Student: How does an antibody grip a site where acidic and basic side chains crowd around a few nonpolar ones? That is the problem posed by this DUF6566 domain-containing protein from Burkholderia.

The target sequence is: MHASEMFMGHEIRVEATRNERGAWVAHVRIFRDGAPVDLPAPELVTPEWLTCDEALRGGLDQGRIMLKTHDR

The starting antibody Fv is: VH: QVQLVQSGAEVKKPGASVKVSCKASGYTFSRQFINWMRQAPGQGLEWMGWIYTFSGITTYADKFQGRVTFTLDTSISTAYMELSRLRSDDTAVYYCAREDDAIPSGDVFDIWGQGTLVTVSS VL: DVVMTQSPLSLPVTLGQPASISCRSSQSLVYSDGKTYLHWYLQKPGQSPQLLIYEASNRFSGVPDRFSGSGSGTDFTLKISRVEAEDVGVYYCMQSFDIPATFGQGTKLEIK

Here is the predicted structure of the unmutated complex.
């Protein structure tokens, strides 16, 4: 399950997968001009969601926060 | 048209709190960043922080940490700024502003509210 | 915090003449992405600020081409090629490189 969006001139890409507990987790990647950008995650514990759609939306929001809180 | 409309002027005594509203119209409110600035009379602009209009995650400038709270009412596309334990030097015009999310550097304010004067006096 | 220093603080100008406003930052505002995190705003009398220039040199939509921005690193300049009456107000530079975002003290442009 995949979703993407543009924010602050970057592409936020999210893949949602199920873990061993059957919960959904979001894998967030950030791209600028087609190249990956390595940004720290906003939290130490990976969130889990009940549905794929919730994980995709949660991942997109995580991407926005990663871009807004990134130290330069 | 895209606009941010703020609540009216307020007069407060030292020690009180004030809550300023910022209502968005003409664009999709959710999943955006609303910033707050203030400007003391005859002085420059000072950034106070931002709120993410979906989750309510906030960042506050250290100077205001512990006294300022940003909140939302997403059902009416409105952001709020509350400043507590007011002092006379909190007298200022308070602004909300939207970030232009197409600009690559980010953190650039393209739409500003009209400002809310808060006067703190004995 | 990044300190933004503007000069002059007061700028009287004759209509039709050029104007130049300087802004200096306490550290480089150029990030590894090649972008310069310096922006200019104008606050006309009785109004809220409006965006003029973003990323040091890009005019925001609707801003007349008599406004131009330049500079890199720590030294930045806003120029108005021919001042008009509607250009009166206070000009602010702002950095968004580091948290908290910070503004210069402002430059008040007046017609003499």
């Amino acid at each position: 399950m995949h979703a993407s969006e543009m924010f602050m001139g970057h592409e936020i890409r999210v893949e949602a997968t199920r873990n061993e507990r059957g919960a959904w987790v979001a894998h967030v990647r950030i791209f600028r001009d087609g190249a990956p950008v390595d940004l720290p995650a906003p939290e130490l514990v990976t969130p889990e969601w009940l549905t794929c759609d919730e994980a995709l939306r949660g991942g997109l929001d995580q991407g926005r926060i990663m871009l807004k809180t990134h130290d330069r | 048209q895209v606009q941010l409309v703020q609540s009216g002027a307020e007069v407060k005594k030292p020690g009180a709190s004030v809550k300023v509203s910022c209502k968005a119209s003409g664009y999709t409110f959710s999943r955006q960043f609303i910033n707050w600035m203030r400007q003391a009379p005859g002085q420059g602009l000072e950034w106070m922080g931002w709120i993410y209009t979906f989750s309510g995650i906030t960042t506050y400038a250290d100077k205001f940490q512990g006294r300022v709270t940003f909140t939302l009412d997403t059902s009416i596309s409105t952001a709020y700024m509350e400043l507590s334990r007011l002092r006379s030097d909190d007298t200022a015009v308070y602004y909300c502003a939207r970030e232009d999310d197409a600009i690559p550097s980010g953190d650039v304010f393209d739409i500003w509210g009209q400002g809310t004067l808060v006067t703190v006096s004995s | 915090d990044v300190v933004m220093t503007q000069s002059p603080l007061s700028l009287p100008v004759t209509l039709g003449q050029p104007a130049s406003i300087s802004c200096r930052s306490s550290q480089s505002l150029v990030y590894s992405d090649g972008k310069t995190y310096l922006h200019w705003y104008l606050q006309k009398p009785g109004q809220s600020p409006q965006l003029l220039i973003y990323e040091a040199s890009n005019r925001f939509s609707g801003v007349p081409d008599r406004f131009s921005g330049s500079g890199s690193g720590t030294d930045f300049t806003l120029k108005i090629s021919r001042v008009e009456a509607e250009d009166v107000g206070v000009y602010y530079c702002m950095q968004s490189f580091d948290i908290p975002a910070t503004f210069g003290q402002g430059t008040k442009l007046e017609i003499k």

Tutor: All structures and effects here are expectations from a computational model, unmeasured, and real binding may differ. Numbering runs sequentially along each chain. Binder residues are labelled heavy or light, and each trial is compared with the parent sequence, the best design so far.

Student: I'm worried heavy W50→Q might wreck binding. Should I be?

Tutor: Yes, binding is predicted to worsen greatly. The tryptophan in CDR-H2 lies against target K68 and T69. With glutamine, the complex cannot be placed reliably, so its contacts are unknown. Losing the broad aromatic surface is a plausible cause.

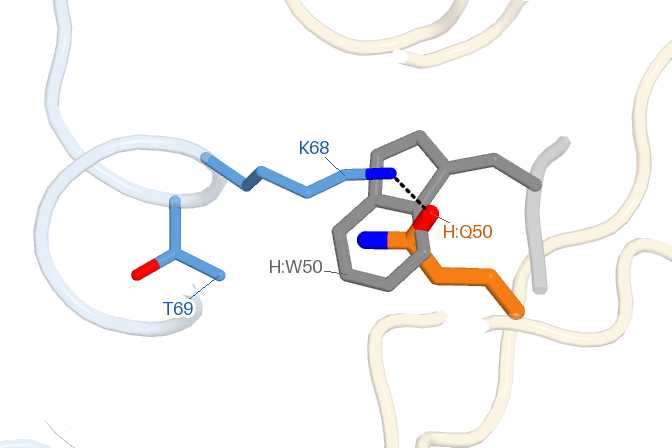
Heavy W50→Q beside target K68 and T69, with the old side chain gray, the new one orange and target residues blue. The close-ups each come from a single predicted structure, whose polar contacts are dashed; the text counts only contacts that most of the models share.

Student: How does light D98→S alter recognition of the target?

Tutor: Predicted recognition improves. The aspartate in CDR-L3 sits near target D71, bringing like charges together. Neutral serine only grazes D71 and probably relieves that repulsion. This substitution joins the parent sequence.

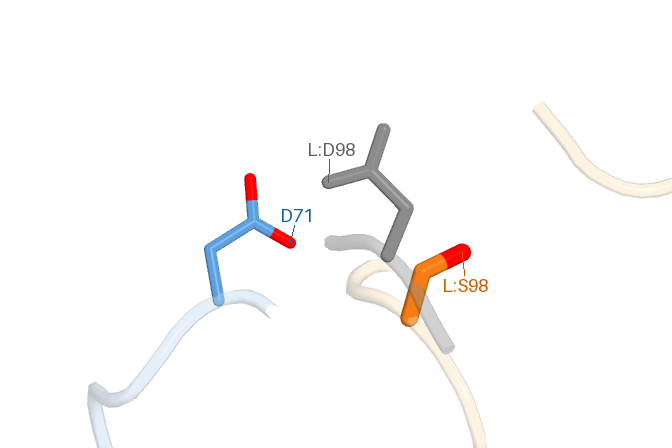
Light D98→S beside target D71.

Student: Would heavy R31→N bind more weakly than the parent sequence, or more strongly?

Tutor: Far more weakly, by prediction. The arginine in CDR-H1 forms salt bridges with target E5 and D61, plus a backbone hydrogen bond with R64, despite their like charges. Asparagine merely brushes D61 and R64, apparently lacking the reach and charge to replace it.

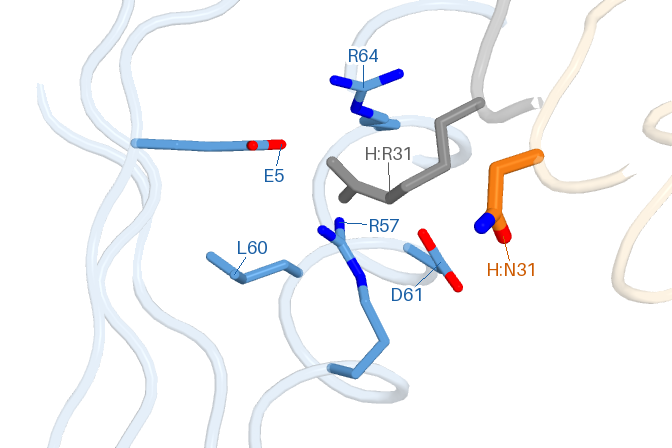
Heavy R31→N with target E5, R57, D61 and R64.

Student: Should I worry that heavy D101→R might spoil binding?

Tutor: No, it is expected to enhance it, and it enters the parent sequence. The aspartate in CDR-H3 hardly meets target F7 and R64. Arginine sits near the positive R64, which doesn't explain a gain. The benefit may come from shifts elsewhere: heavy Y52 gains a hydrogen bond to target R64, and heavy P104 pairs its backbone with target M8, although heavy R31 loses its bridge to target E5.

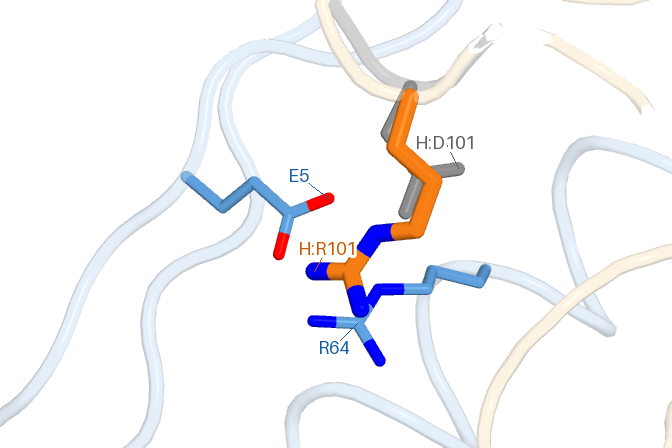
Heavy D101→R near target E5 and R64, with the old binder overlaid on the new pose.

Student: What do heavy S55→T and heavy D107→N together do to recognition?

Tutor: Modelled recognition improves, and both are carried forward. Threonine's extra methyl group may help it rest against target I65, which serine scarcely reaches. Asparagine trades aspartate's salt bridge with target K68 for a hydrogen bond. Heavy R101 also gains a salt bridge with target E5. Neither substitution can be credited alone.

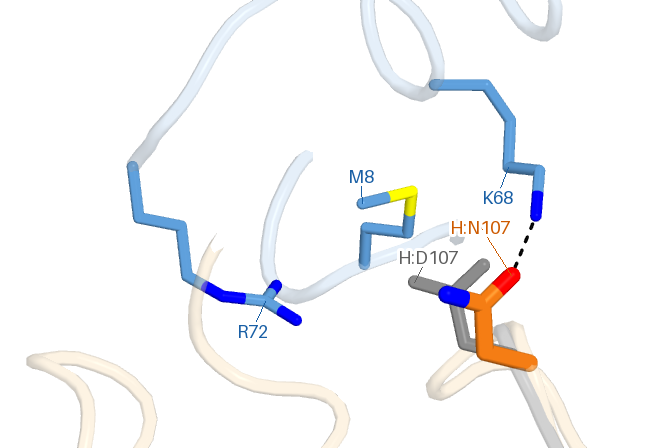
Heavy D107→N with target M8, K68 and R72.

Student: Would heavy G106→F make a weaker binder or a stronger one?

Tutor: Much weaker, the prediction says. Glycine skims target F7 and M8, and phenylalanine only skims M8, so the ring adds little contact. Heavy T55 also slips off target I65. Perhaps CDR-H3 needs glycine's small size or backbone freedom here.

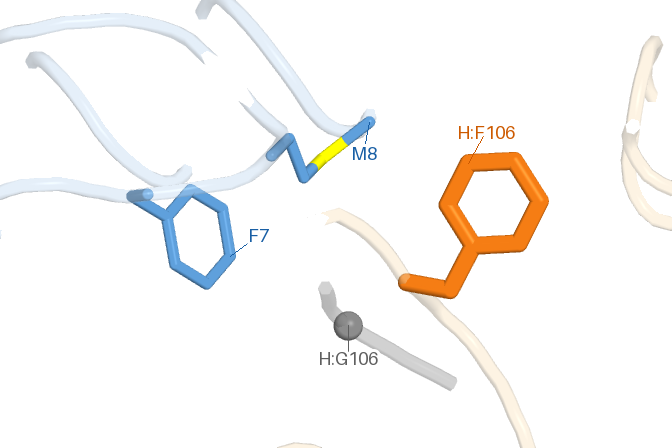
Heavy G106→F beside target F7 and M8.

Student: Is heavy W50→H a reason to fear for binding?

Tutor: Yes, a large loss is predicted. Tryptophan leans on target K68 in the parent sequence, while histidine yields no trustworthy arrangement of the complex. As with glutamine, a smaller, more polar side chain seems unable to replace the indole.

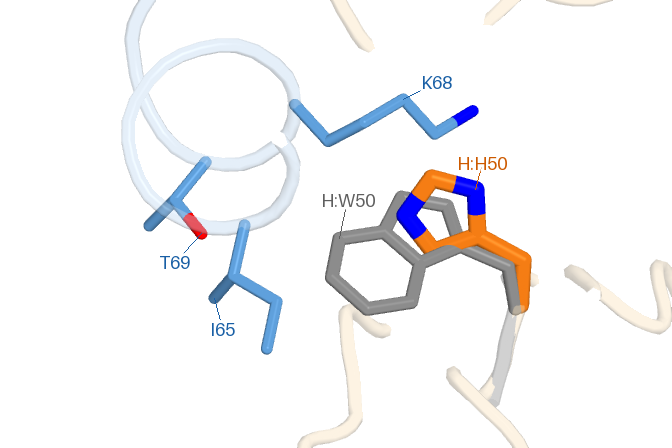
Heavy W50→H overlaid on the earlier design's pose, with target I65, K68 and T69.

Student: How does recognition respond to light Y37→D with light F97→Y?

Tutor: It is predicted to worsen. Both original rings lie against target R72. Both replacements keep that contact, with aspartate adding a salt bridge and tyrosine retaining a backbone hydrogen bond. However, light S96 loses its own backbone hydrogen bond with R72. This trial alone cannot divide the blame.

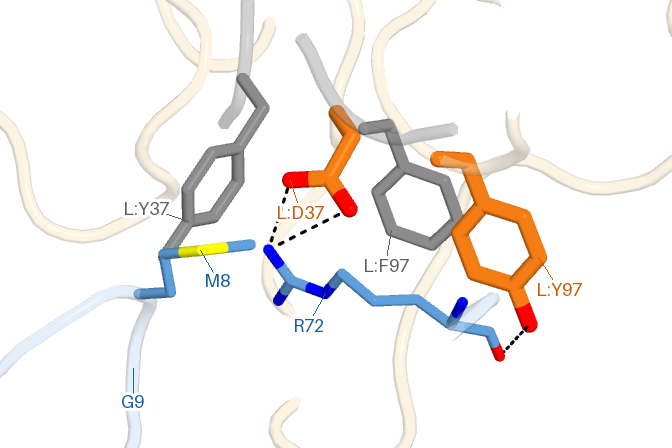
Light Y37→D and F97→Y with target M8, G9 and R72.

Student: Would heavy S105→F with light S98→R weaken binding or strengthen it?

Tutor: The pair is expected to weaken it sharply. Heavy S105 has only glancing contact with target M8 and R72, whereas phenylalanine settles against M8 and G9. Light S98 hydrogen-bonds to target D71, whereas arginine lies along R72 and bonds to its backbone. Losing the D71 bond or crowding positive charges might hurt, but the contacts don't clearly explain so large a drop or single out either substitution.

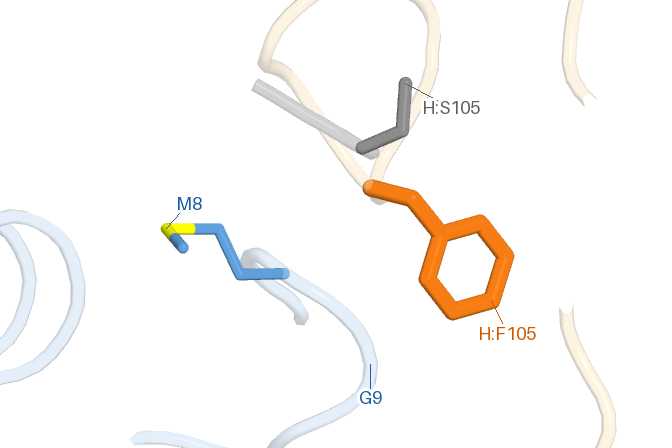
Heavy S105→F beside target M8 and G9.

Student: Should I be concerned about light Y37→D on its own?

Tutor: Yes, computed binding worsens. Tyrosine's packing against target R72 gives way to a salt bridge, and light S96 again loses its bond with R72. Arginine's flat charged group often sits well against an aromatic ring, while a salt bridge must compete with water. This substitution could therefore account for the loss seen alongside light F97→Y.

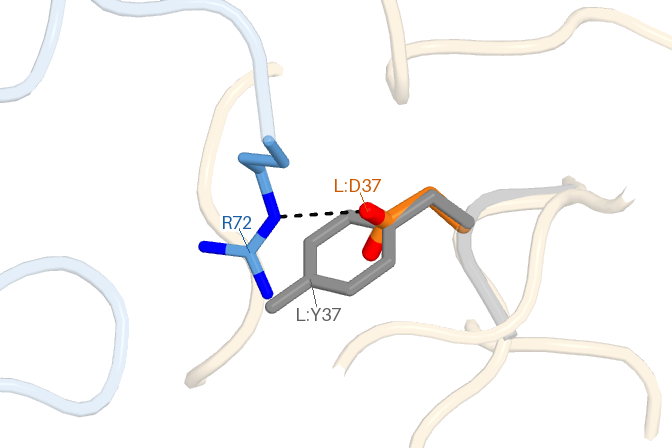
Light Y37→D near target R72, with the old binder overlaid on the new pose.

Student: How does heavy P104→T change recognition?

Tutor: Predicted recognition is about the same, so the parent sequence keeps proline. Both residues hydrogen-bond to target M8, backbone to backbone, and threonine adds contact with M6. The backbone may matter more here than the side chain.

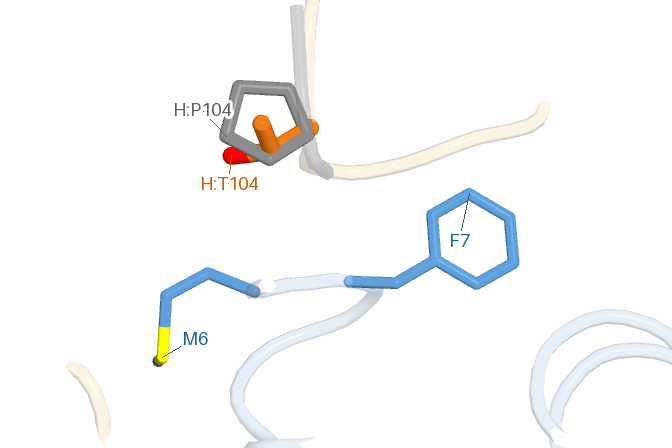
Heavy P104→T beside target M6 and F7.

Student: Is the heavy F33→W variant weaker than the parent sequence, or stronger?

Tutor: Far weaker, as modelled. Phenylalanine nestles among target F7, R64 and K68. Tryptophan keeps R64 and K68 but exchanges F7 for I65. Meanwhile, heavy R101 loses its bridge to target E5, and light I99 leaves target T69 and D71. The larger ring probably disturbs the wider fit.

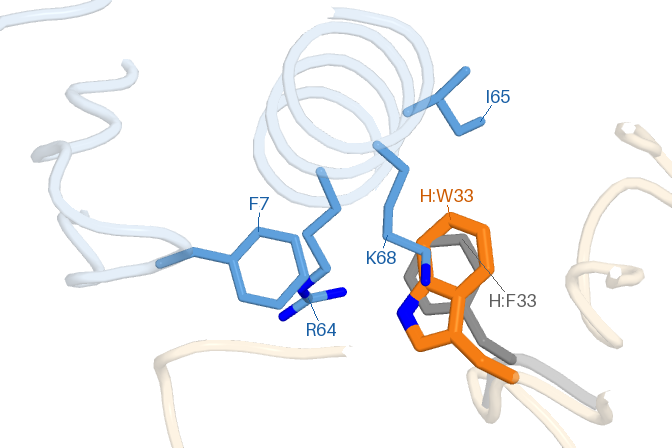
Heavy F33→W among target F7, R64, I65 and K68.

Student: I'm uneasy about heavy R31→H. Could it harm binding?

Tutor: Yes, binding is predicted to decline. In this parent sequence, arginine bridges to target E54 and D61 while lying against R57. Histidine still touches R57 and hydrogen-bonds to D61, but it is mostly neutral, and the missing salt bridges likely explain the loss.

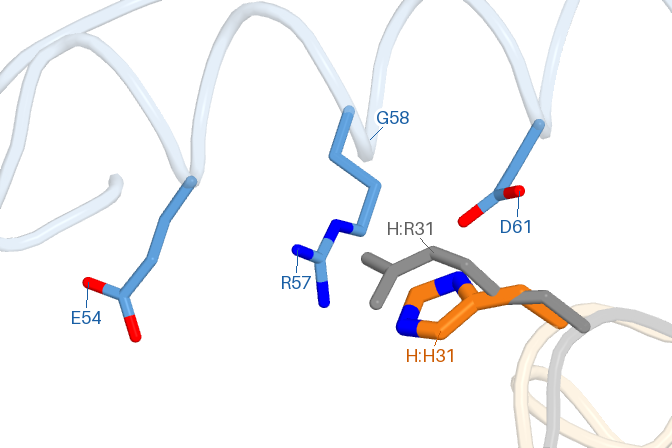
Heavy R31→H with target E54, R57, G58 and D61.

Student: And how does heavy R31→Y affect recognition?

Tutor: Recognition worsens in the prediction. Tyrosine keeps contact with target R57 and hydrogen-bonds to target W49, but gives up the bridges to E54 and D61. Asparagine, histidine and tyrosine all fall short here, suggesting that a long, positive side chain suits these acids.

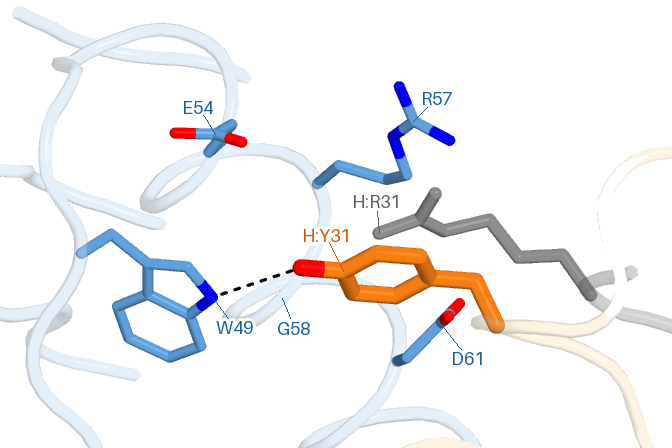
Heavy R31→Y with target W49, E54, R57 and D61.

Student: Would heavy W50→D with light F97→E loosen binding or tighten it?

Tutor: They are predicted to loosen it greatly. Aspartate replaces tryptophan's packing against target K68 with a salt bridge. Glutamate keeps the backbone hydrogen bond with target R72 but loses phenylalanine's packing there. Opposite charge seems a poor exchange for aromatic surface, though the two effects cannot be separated.

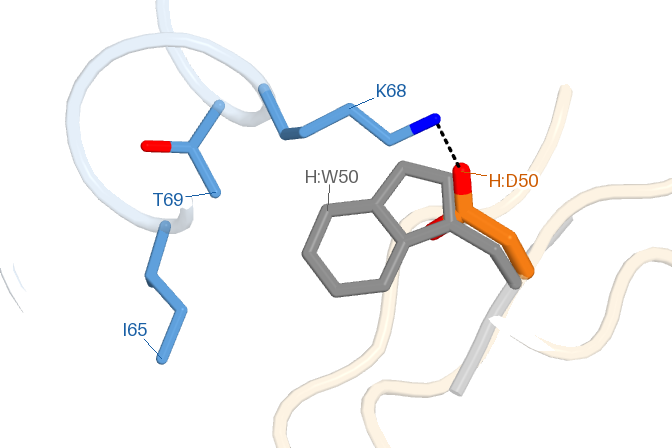
Heavy W50→D with target I65, K68 and T69.

Student: Which design comes out best overall?

Tutor: The one combining light D98→S with heavy S55→T, D101→R and D107→N. It is predicted to bind far better than the start, with a confidently modelled interface.

Its sequence is: VH: QVQLVQSGAEVKKPGASVKVSCKASGYTFSRQFINWMRQAPGQGLEWMGWIYTFTGITTYADKFQGRVTFTLDTSISTAYMELSRLRSDDTAVYYCAREDRAIPSGNVFDIWGQGTLVTVSS VL: DVVMTQSPLSLPVTLGQPASISCRSSQSLVYSDGKTYLHWYLQKPGQSPQLLIYEASNRFSGVPDRFSGSGSGTDFTLKISRVEAEDVGVYYCMQSFSIPATFGQGTKLEIK

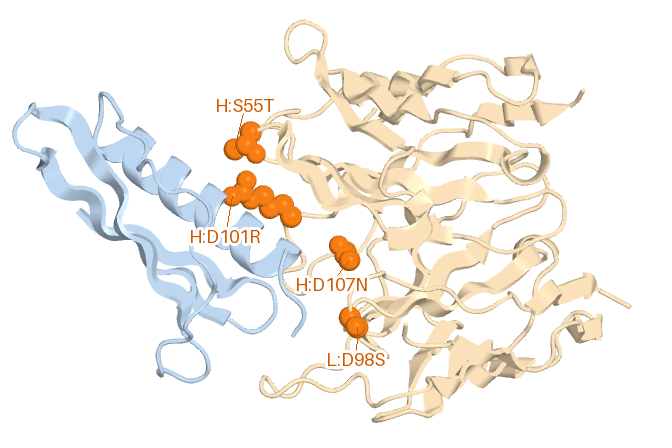
The whole final complex, with the target pale blue, the binder pale orange and side chains that differ from the start as orange spheres.

Student: So what does this target want from a binder?

Tutor: The predictions favor aromatic surfaces against its long basic side chains: heavy W50 on target K68, heavy F33 among target F7, R64 and K68, and light Y37 on target R72, alongside light F97. They also favor arginine at heavy 31, reaching target E54 and D61.

Around these, they favor small, neutral serine at light 98 beside target D71, and arginine at heavy 101 near target E5. Heavy T55 on target I65 and heavy N107 on target K68 are supported as a pair, while heavy 104 accepts proline or threonine.

They argue against an acid facing target D71, extra bulk at heavy 33 or 106, smaller polar residues at heavy 50, and giving up aromatic packing simply to gain a salt bridge.